# Reshaping an antibody Fv against Cas2

This site on the CRISPR-associated endoribonuclease Cas2 mixes flexible, positively charged arginines and lysines with small nonpolar patches. A binder has to cover the patches while compensating any charges it shields from water.

Target: MIDLLVCYDVKTETEAGRRRLRRVAKICVAHGQRVQNSVFEVGVTDVQLLQLREKLLNAMDVTEDSIRIYRLRQPREKFVEAHGVDKYMDFSEPLIL

Starting Fv: VH: EVQLVQSGAEVKKPGESLKISCKGSGYSITDDWFGWVRQMPGKGLEWMGIIDLDVGLTRYSPSFQGQVTISADKSITTAYLQWSSLKASDTAMYYCARDEETEDDYDTWLWGQGTLVTVSS VL: DIVMTQTPLSSPVTLGQPASISCRSSQSLYYPKLGNELSWLQQRPGQPPRLLIYEGSKRYSGVPDRFSGSGAGTDFTLKISRVEAEDVGVYYCMQTYQHPLTFGGGTKVEIK

Predicted structure:
């Protein structure tokens, strides 16, 4: 399993842009855990990563939008720090043990 | 246009295995998500999990993780729900749901007719 | 998981009178620029659920205009302006903000 951080910035100045945002957000919501408004943590196999990337690329407009996919070091709990109000963090864990 | 047809009702004994199906019909959709929902007799609706037919990635609700297997066959647009060993407490109506995608609609889940599973000795 | 709390549990109404159903979520369902990720479902006796309202207030195709959804964030309302005999059933709110998707406990609408 590969842990990813997926971040996106979709331009929504037009209705077409709002439709792209819906599709990108839906792909991320279905596959990952939201940690910020447009930031998701996703766990995938190598094959699933390729397919997820293809879905995101098909949903975006490369001339207007930006999507970044970072591979996180495992275990995620050890290498992620969260500070302040975190209304999106709903791990089945205490962060520190 | 978009329709979901679930497999027929099942009467089973505790300990038996079972695999039920949900077939989508209509035009092919690039993003194809199926969900399974349990409704125990006289109770409300419970989301069991979702599968992305394109990626094959599943996500289970915590109470169903390890209790059932969700799978799919993209070539026939079919999702499956499977138990390796049924319990009497698995007696329920099981609905599949498919996310209809249109230009103007978002998160418009459409529902199958249901599959009644009865588990009794 | 997002907890959805639905009231009332039962709503007996006189035919032709309005009904109002409330749903509250344990956290905001608002997604910036896209809106509120809440749906309302109708389950008639012996039938599967059917979608009535999505995105908090949008009426699904073929749903009569006597059904309306309102609210934002954590508080949502489904209204039936004039209840007809065919409206008998159980109504559920459903959040689509994050997985697992979750439902309210249901509200039974019946004619008295």
């Amino acid at each position: 399993m590969i842990d990813l951080l997926v971040c996106y910035d979709v331009k929504t100045e037009t209705e077409a842009g709002r439709r792209r945002l819906r599709r990108v957000a839906k792909i991320c919501v279905a596959h990952g855990q939201r940690v910020q408004n447009s930031v998701f943590e996703v766990g995938v196999t190598d094959v699933q990563l390729l397919q997820l990337r293809e879905k995101l690329l098909n949903a975006m407009d490369v001339t207007e939008d930006s999507i970044r996919i970072y591979r996180l070091r495992q275990p995620r709990e050890k290498f992620v720090e969260a500070h302040g109000v975190d209304k999106y963090m709903d791990f089945s864990e205490p962060l520190i043990l | 246009e978009v329709q979901l047809v679930q497999s027929g009702a099942e009467v089973k004994k505790p300990g038996e295995s079972l695999k039920i199906s949900c077939k989508g019909s209509g035009y092919s959709i690039t993003d194809d998500w199926f969900g399974w929902v349990r409704q125990m007799p006289g109770k409300g609706l419970e989301w069991m999990g979702i599968i992305d037919l394109d990626v094959g990635l599943t996500r289970y609700s915590p109470s169903f993780q390890g209790q059932v297997t969700i799978s799919a066959d993209k070539s026939i647009t079919t999702a499956y729900l499977q138990w390796s060993s049924l319990k009497a407490s698995d007696t329920a109506m099981y609905y599949c749901a498919r996310d209809e995608e249109t230009e103007d609609d978002y998160d418009t889940w459409l529902w199958g007719q249901g599959t009644l599973v009865t588990v009794s000795s | 998981d997002i907890v959805m709390t639905q009231t009332p549990l039962s709503s007996p109404v006189t035919l032709g009178q309005p009904a109002s159903i409330s749903c509250r979520s344990s956290q905001s369902l608002y997604y910036p620029k896209l809106g509120n990720e809440l749906s309302w479902l109708q389950q008639r006796p012996g039938q599967p659920p059917r979608l009535l309202i999505y995105e908090g207030s949008k009426r699904y195709s073929g749903v009569p205009d006597r059904f309306s959804g309102s609210g934002a964030g954590t508080d949502f309302t489904l209204k039936i302006s004039r209840v007809e005999a065919e409206d008998v059933g159980v109504y559920y709110c459903m959040q689509t903000y994050q997985h697992p998707l979750t439902f309210g406990g249901g509200t039974k609408v019946e004619i008295k």

None of these binders has been made or assayed, so all structures and outcomes are predictions. H: and L: mark the binder's heavy and light chains, unprefixed residues belong to Cas2, and numbering is sequential along each chain. Each candidate is built from the parent, the best design so far.

## H:Asp52 to Ser, H:Arg59 to His

In this variant, predicted binding is weaker than in the parent. Serine hydrogen-bonds to Lys55 but gives up aspartate's salt bridge there and its hydrogen bond to His31. H:His59 rests against Ala30 and His31, without arginine's bonds to the Val29 and Gly32 backbone. Lost charge or lost reach could be responsible.

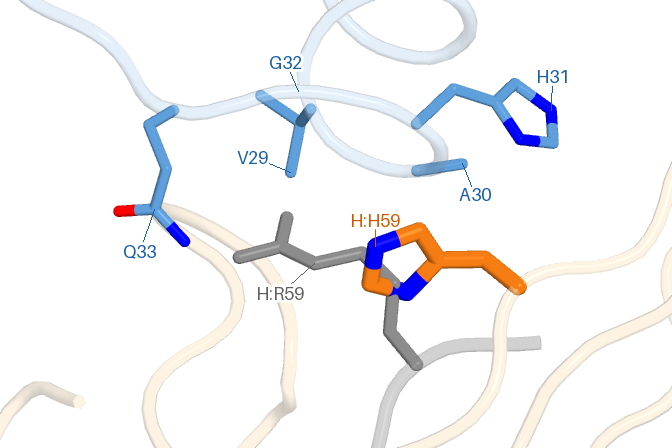
H:Arg59 to His near Val29, His31 and Gly32, with the old side chain gray, the new orange and target residues blue. The close-ups each come from a single predicted structure, whose polar contacts are dashed; the text follows the consensus of the predictions, so the two can differ.

## H:Tyr106 to Leu, L:Tyr97 to Glu

Put simply, this pair is expected to leave the binder sticking just as before, so the parent stays. Leucine keeps contact with Arg22 but not Lys26, while glutamate replaces packing against Arg34 with a salt bridge. L:Tyr31 also loses two hydrogen bonds, so gains and losses may cancel.

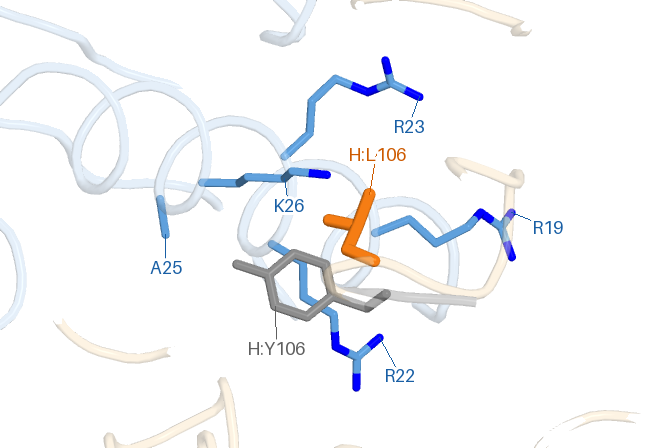
H:Tyr106 to Leu beside Arg22 and Lys26.

## H:Trp33 to Lys, H:Val55 to Asn, L:Leu34 to Glu

For predicted binding, these swaps are a step backward. In the parent, tryptophan covers Lys26, Ile27 and Ala30, valine meets Gln48 and Gln51, and leucine lies against Leu21 and Arg22. Polar replacements may suit that packing poorly, but the candidate cannot be placed reliably enough to tell.

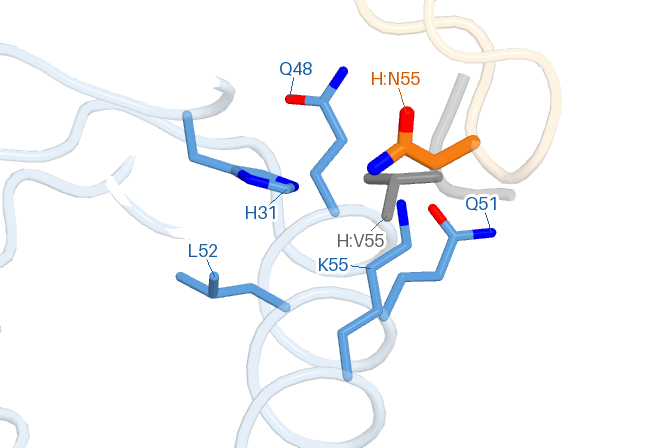
H:Val55 to Asn near Gln48 and Gln51.

## L:Tyr31 to His, L:Leu34 to Phe, L:Glu55 to Tyr

Following these swaps, the Fv is predicted to bind more weakly. They replace a tyrosine bonded to Tyr8, Ser38 and the Asn37 backbone, the leucine on Leu21 and Arg22, and a glutamate grazing Arg22. Two new rings might crowd Arg22, though the bound arrangement is uncertain.

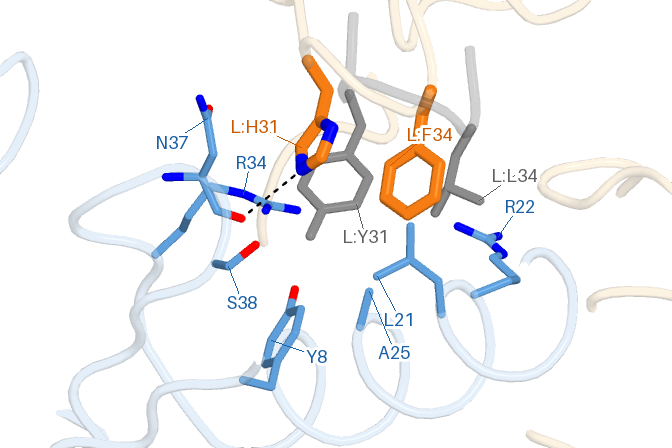
L:Tyr31 to His and L:Leu34 to Phe around Leu21, Arg22 and Asn37.

## H:Arg59 to Met, L:Pro32 to Leu, L:Tyr97 to Glu

In this variant, the modelled hold on Cas2 is weaker than the parent's. Methionine cannot donate arginine's hydrogen bonds to the target backbone, and leucine loses proline's contact with Asn37. Glutamate again pairs with Arg34, apparently too little compensation.

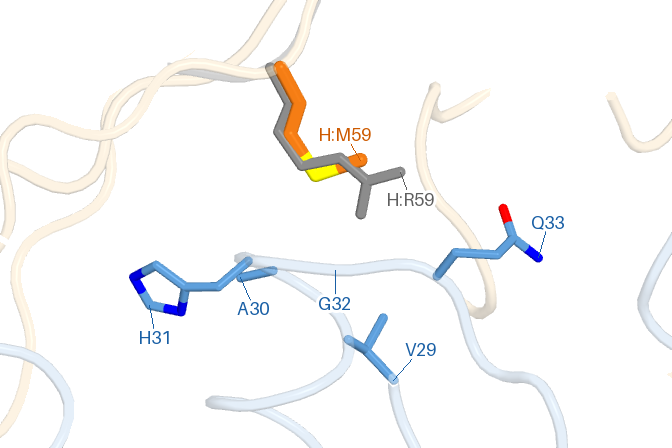
H:Arg59 to Met beside Val29, His31 and Gly32.

## L:Tyr97 to Phe

Put simply, L:Tyr97 to Phe leaves predicted binding about where it was, and is not kept. The ring still lies against Arg34, adding a backbone hydrogen bond there and contact with Tyr88. The hydroxyl seems dispensable.

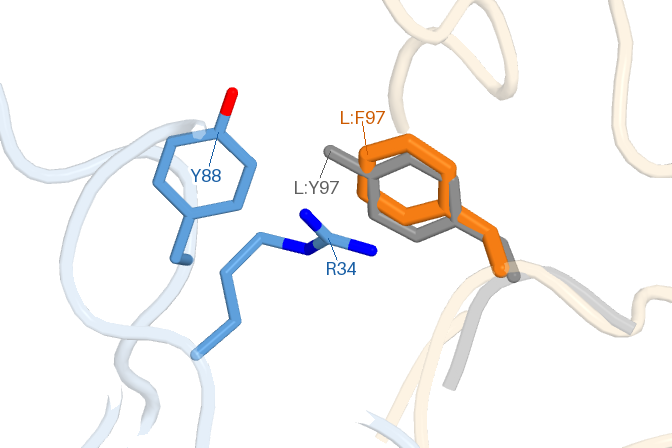
L:Tyr97 to Phe with Arg34 and Tyr88.

## H:Asp54 to Gln, H:Val55 to His, L:Tyr31 to Asn

In terms of computed binding, this candidate is a large step backward. It removes an acid paired with Lys55, the valine against Gln48 and Gln51, and the extensively bonded tyrosine. Without a dependable model of the complex, the cause remains open.

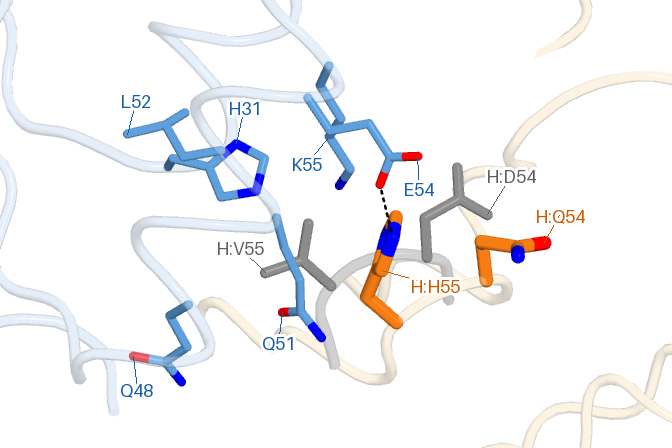
H:Asp54 to Gln and H:Val55 to His near Gln48, Gln51 and Lys55.

## H:Trp33 to Phe, H:Asp52 to Arg, L:Gln27 to Trp

Following these swaps, expected binding is far weaker. Arginine puts a positive charge where aspartate paired with Lys55, so repulsion is plausible. However, the new contacts are uncertain, and neither the smaller ring near Lys26 nor the added bulk near Lys87 is assessed separately here.

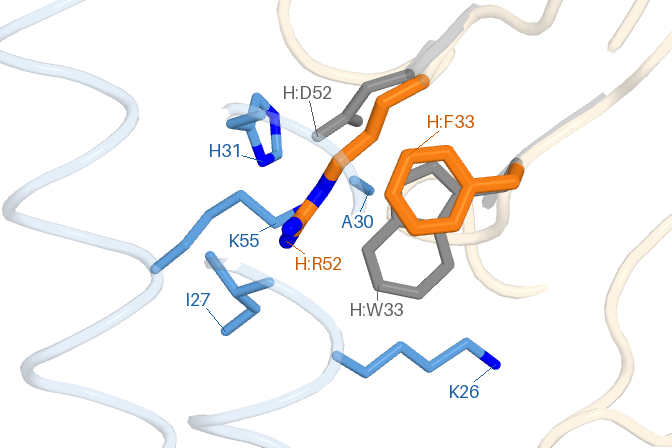
H:Trp33 to Phe and H:Asp52 to Arg, laid onto the parent's pose, near Lys26, His31 and Lys55.

## L:Tyr31 to Gln, L:Lys33 to Gly

In this variant, the predicted bond with Cas2 is stronger, making it the new parent. Glutamine trades tyrosine's broad network for a hydrogen bond to Arg34, and glycine gives up packing against Thr12 and Leu21. Elsewhere, H:Asp107 gains a salt bridge to Lys26 and H:Gly56 a backbone hydrogen bond to Gln48. The local contacts alone do not explain the gain, though removing a positive charge near Arg18 may help.

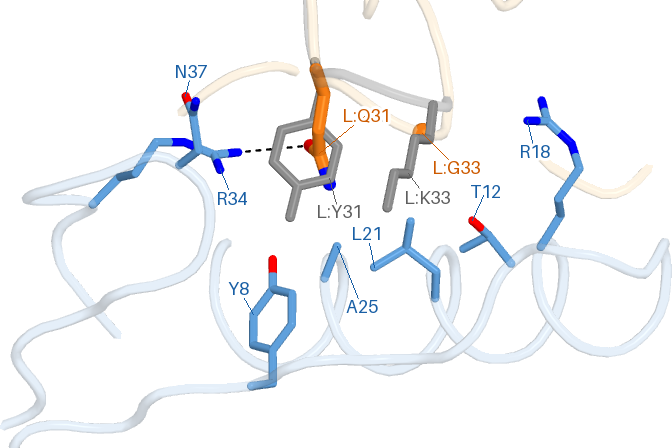
L:Tyr31 to Gln and L:Lys33 to Gly among Thr12, Arg18, Leu21 and Arg34.

## L:Leu34 to Ala

Put simply, L:Leu34 to Ala is predicted to make the binder stick far less tightly. Alanine still touches Leu21 and Arg22 but presumably buries less of them, and the H:Asp107 bridge to Lys26 disappears. Touching the same residues need not mean filling the same space.

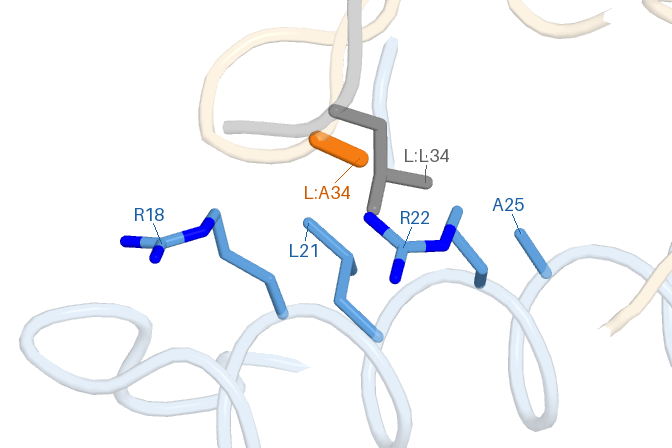
L:Leu34 to Ala against Leu21 and Arg22.

## H:Trp33 to Phe

For modelled binding, H:Trp33 to Phe is an improvement, and it carries forward. Tryptophan has no persistent target contact in the current parent, whereas phenylalanine settles against Lys26, Ala30 and His31, suggesting that the smaller ring fits better. This swap also appeared in a much poorer candidate, with other swaps and a different parent, so a group's result cannot be assigned to each member.

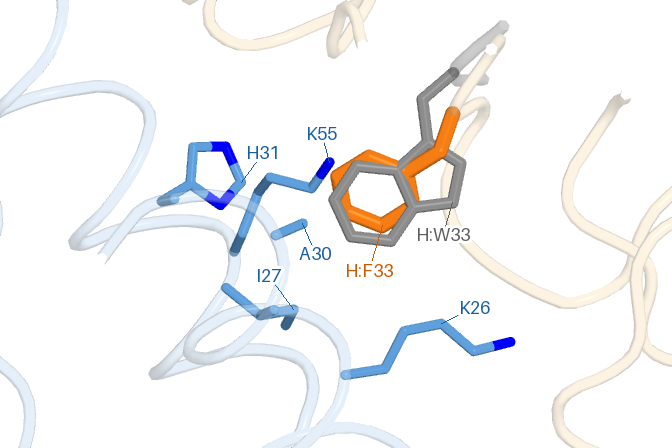
H:Trp33 to Phe beside Lys26, Ala30 and His31.

## L:Gln98 to Asn, L:His99 to Thr, L:Leu101 to Phe

Following these swaps, the Fv is predicted to bind more strongly, and all three are kept. Where glutamine only skimmed the target, asparagine hydrogen-bonds to Gln33 and the Arg34 backbone. Threonine retains histidine's Val29 contact and adds backbone hydrogen bonds with Gly32 and Gln33. Phenylalanine reaches Val29, where leucine had no stable contact. Short polar side chains probably let this loop approach the target strand closely.

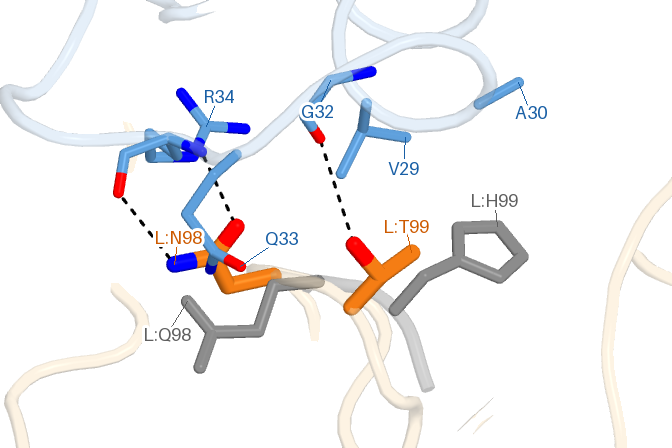
L:Gln98 to Asn and L:His99 to Thr along Gly32, Gln33 and Arg34.

## H:Leu57 to Ala, H:Asp107 to Ile, L:Tyr97 to Phe

In this variant, computed binding is about as strong as in the parent, which stays. Alanine largely withdraws from His31 and Gln48, isoleucine forfeits the Lys26 salt bridge, and phenylalanine drops a hydrogen bond to Asn37. New packing of H:Asp54 against Lys55 and H:Val55 against Leu52 may compensate.

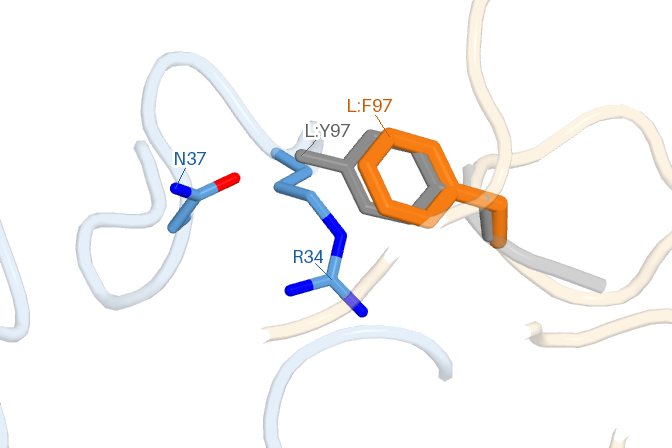
L:Tyr97 to Phe near Arg34 and Asn37.

## L:Leu34 to Ile

Put simply, L:Leu34 to Ile leaves the expected grip much as before, so leucine remains. Isoleucine loses Arg18 but still covers Leu21 and Arg22. Together with the alanine result, this suggests that nonpolar bulk matters more than exact branching.

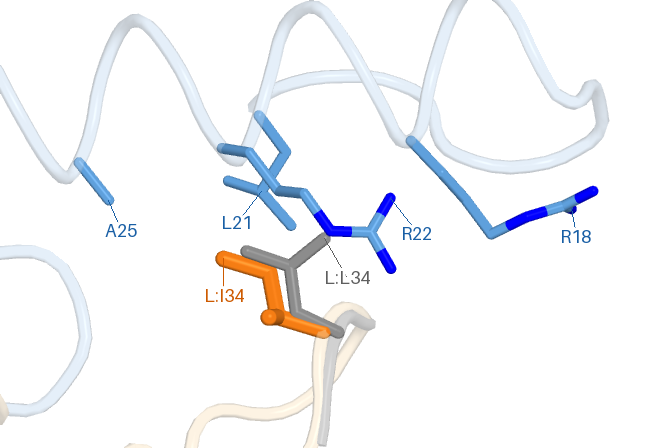
L:Leu34 to Ile beside Arg18, Leu21 and Arg22.

## H:Leu57 to Ala, H:Tyr106 to Lys, L:Tyr97 to Phe

In predicted binding, this candidate is neither a gain nor a loss, and is not adopted. Lysine loses tyrosine's hydrogen bond to Arg19 and its packing against Arg19 and Arg22. Alanine again loosens contact with His31 and Gln48, and phenylalanine lacks the Asn37 bond. New contacts from H:Glu103 to Arg19 and H:Asp105 to Arg18 may offset this.

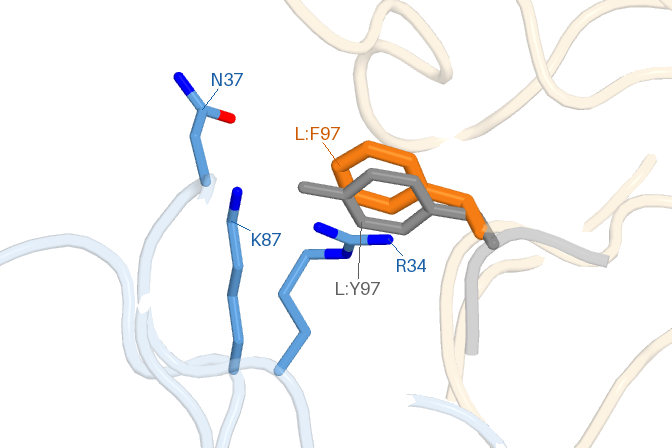
L:Tyr97 to Phe with Arg34, Asn37 and Lys87.

## What Cas2 wants from a binder

The best design combines H:Trp33 to Phe, L:Tyr31 to Gln, L:Lys33 to Gly, L:Gln98 to Asn, L:His99 to Thr and L:Leu101 to Phe. Its predicted binding is far better than the starting Fv's, with a confidently modelled interface.

Final Fv: VH: EVQLVQSGAEVKKPGESLKISCKGSGYSITDDFFGWVRQMPGKGLEWMGIIDLDVGLTRYSPSFQGQVTISADKSITTAYLQWSSLKASDTAMYYCARDEETEDDYDTWLWGQGTLVTVSS VL: DIVMTQTPLSSPVTLGQPASISCRSSQSLYQPGLGNELSWLQQRPGQPPRLLIYEGSKRYSGVPDRFSGSGAGTDFTLKISRVEAEDVGVYYCMQTYNTPFTFGGGTKVEIK

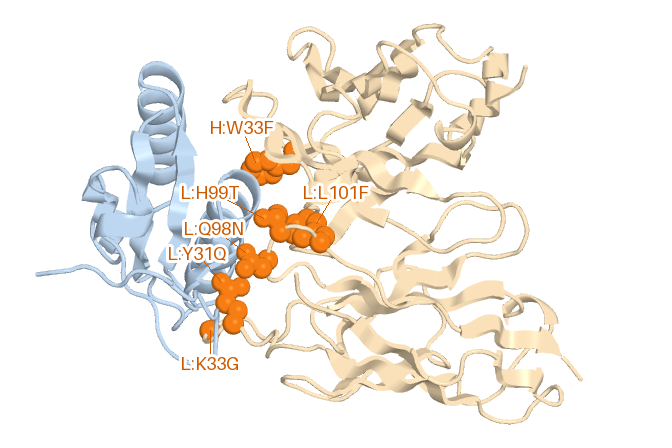
The final complex, with Cas2 pale blue, the binder pale orange and changed side chains as orange spheres.

The predictions favor acids facing the target's lysines: H:Asp52 and H:Asp54 at Lys55, and H:Asp99 at Lys26. They favor fitted nonpolar packing, with phenylalanine at H:33 and leucine or isoleucine at L:34. Along Val29 to Arg34, they favor hydrogen bonds from H:Arg59, L:Asn98 and L:Thr99, alongside the L:Phe101 ring, though the evidence comes from grouped swaps. L:Gln31 and L:Gly33 are likewise supported only as a pair.

H:57, H:106, H:107 and L:97 appear more forgiving. The clearest thing to avoid is shrinking L:34 to alanine. Combinations that remove the acids at H:52 or H:54, replace H:Arg59, or make several packing residues polar are also disfavored.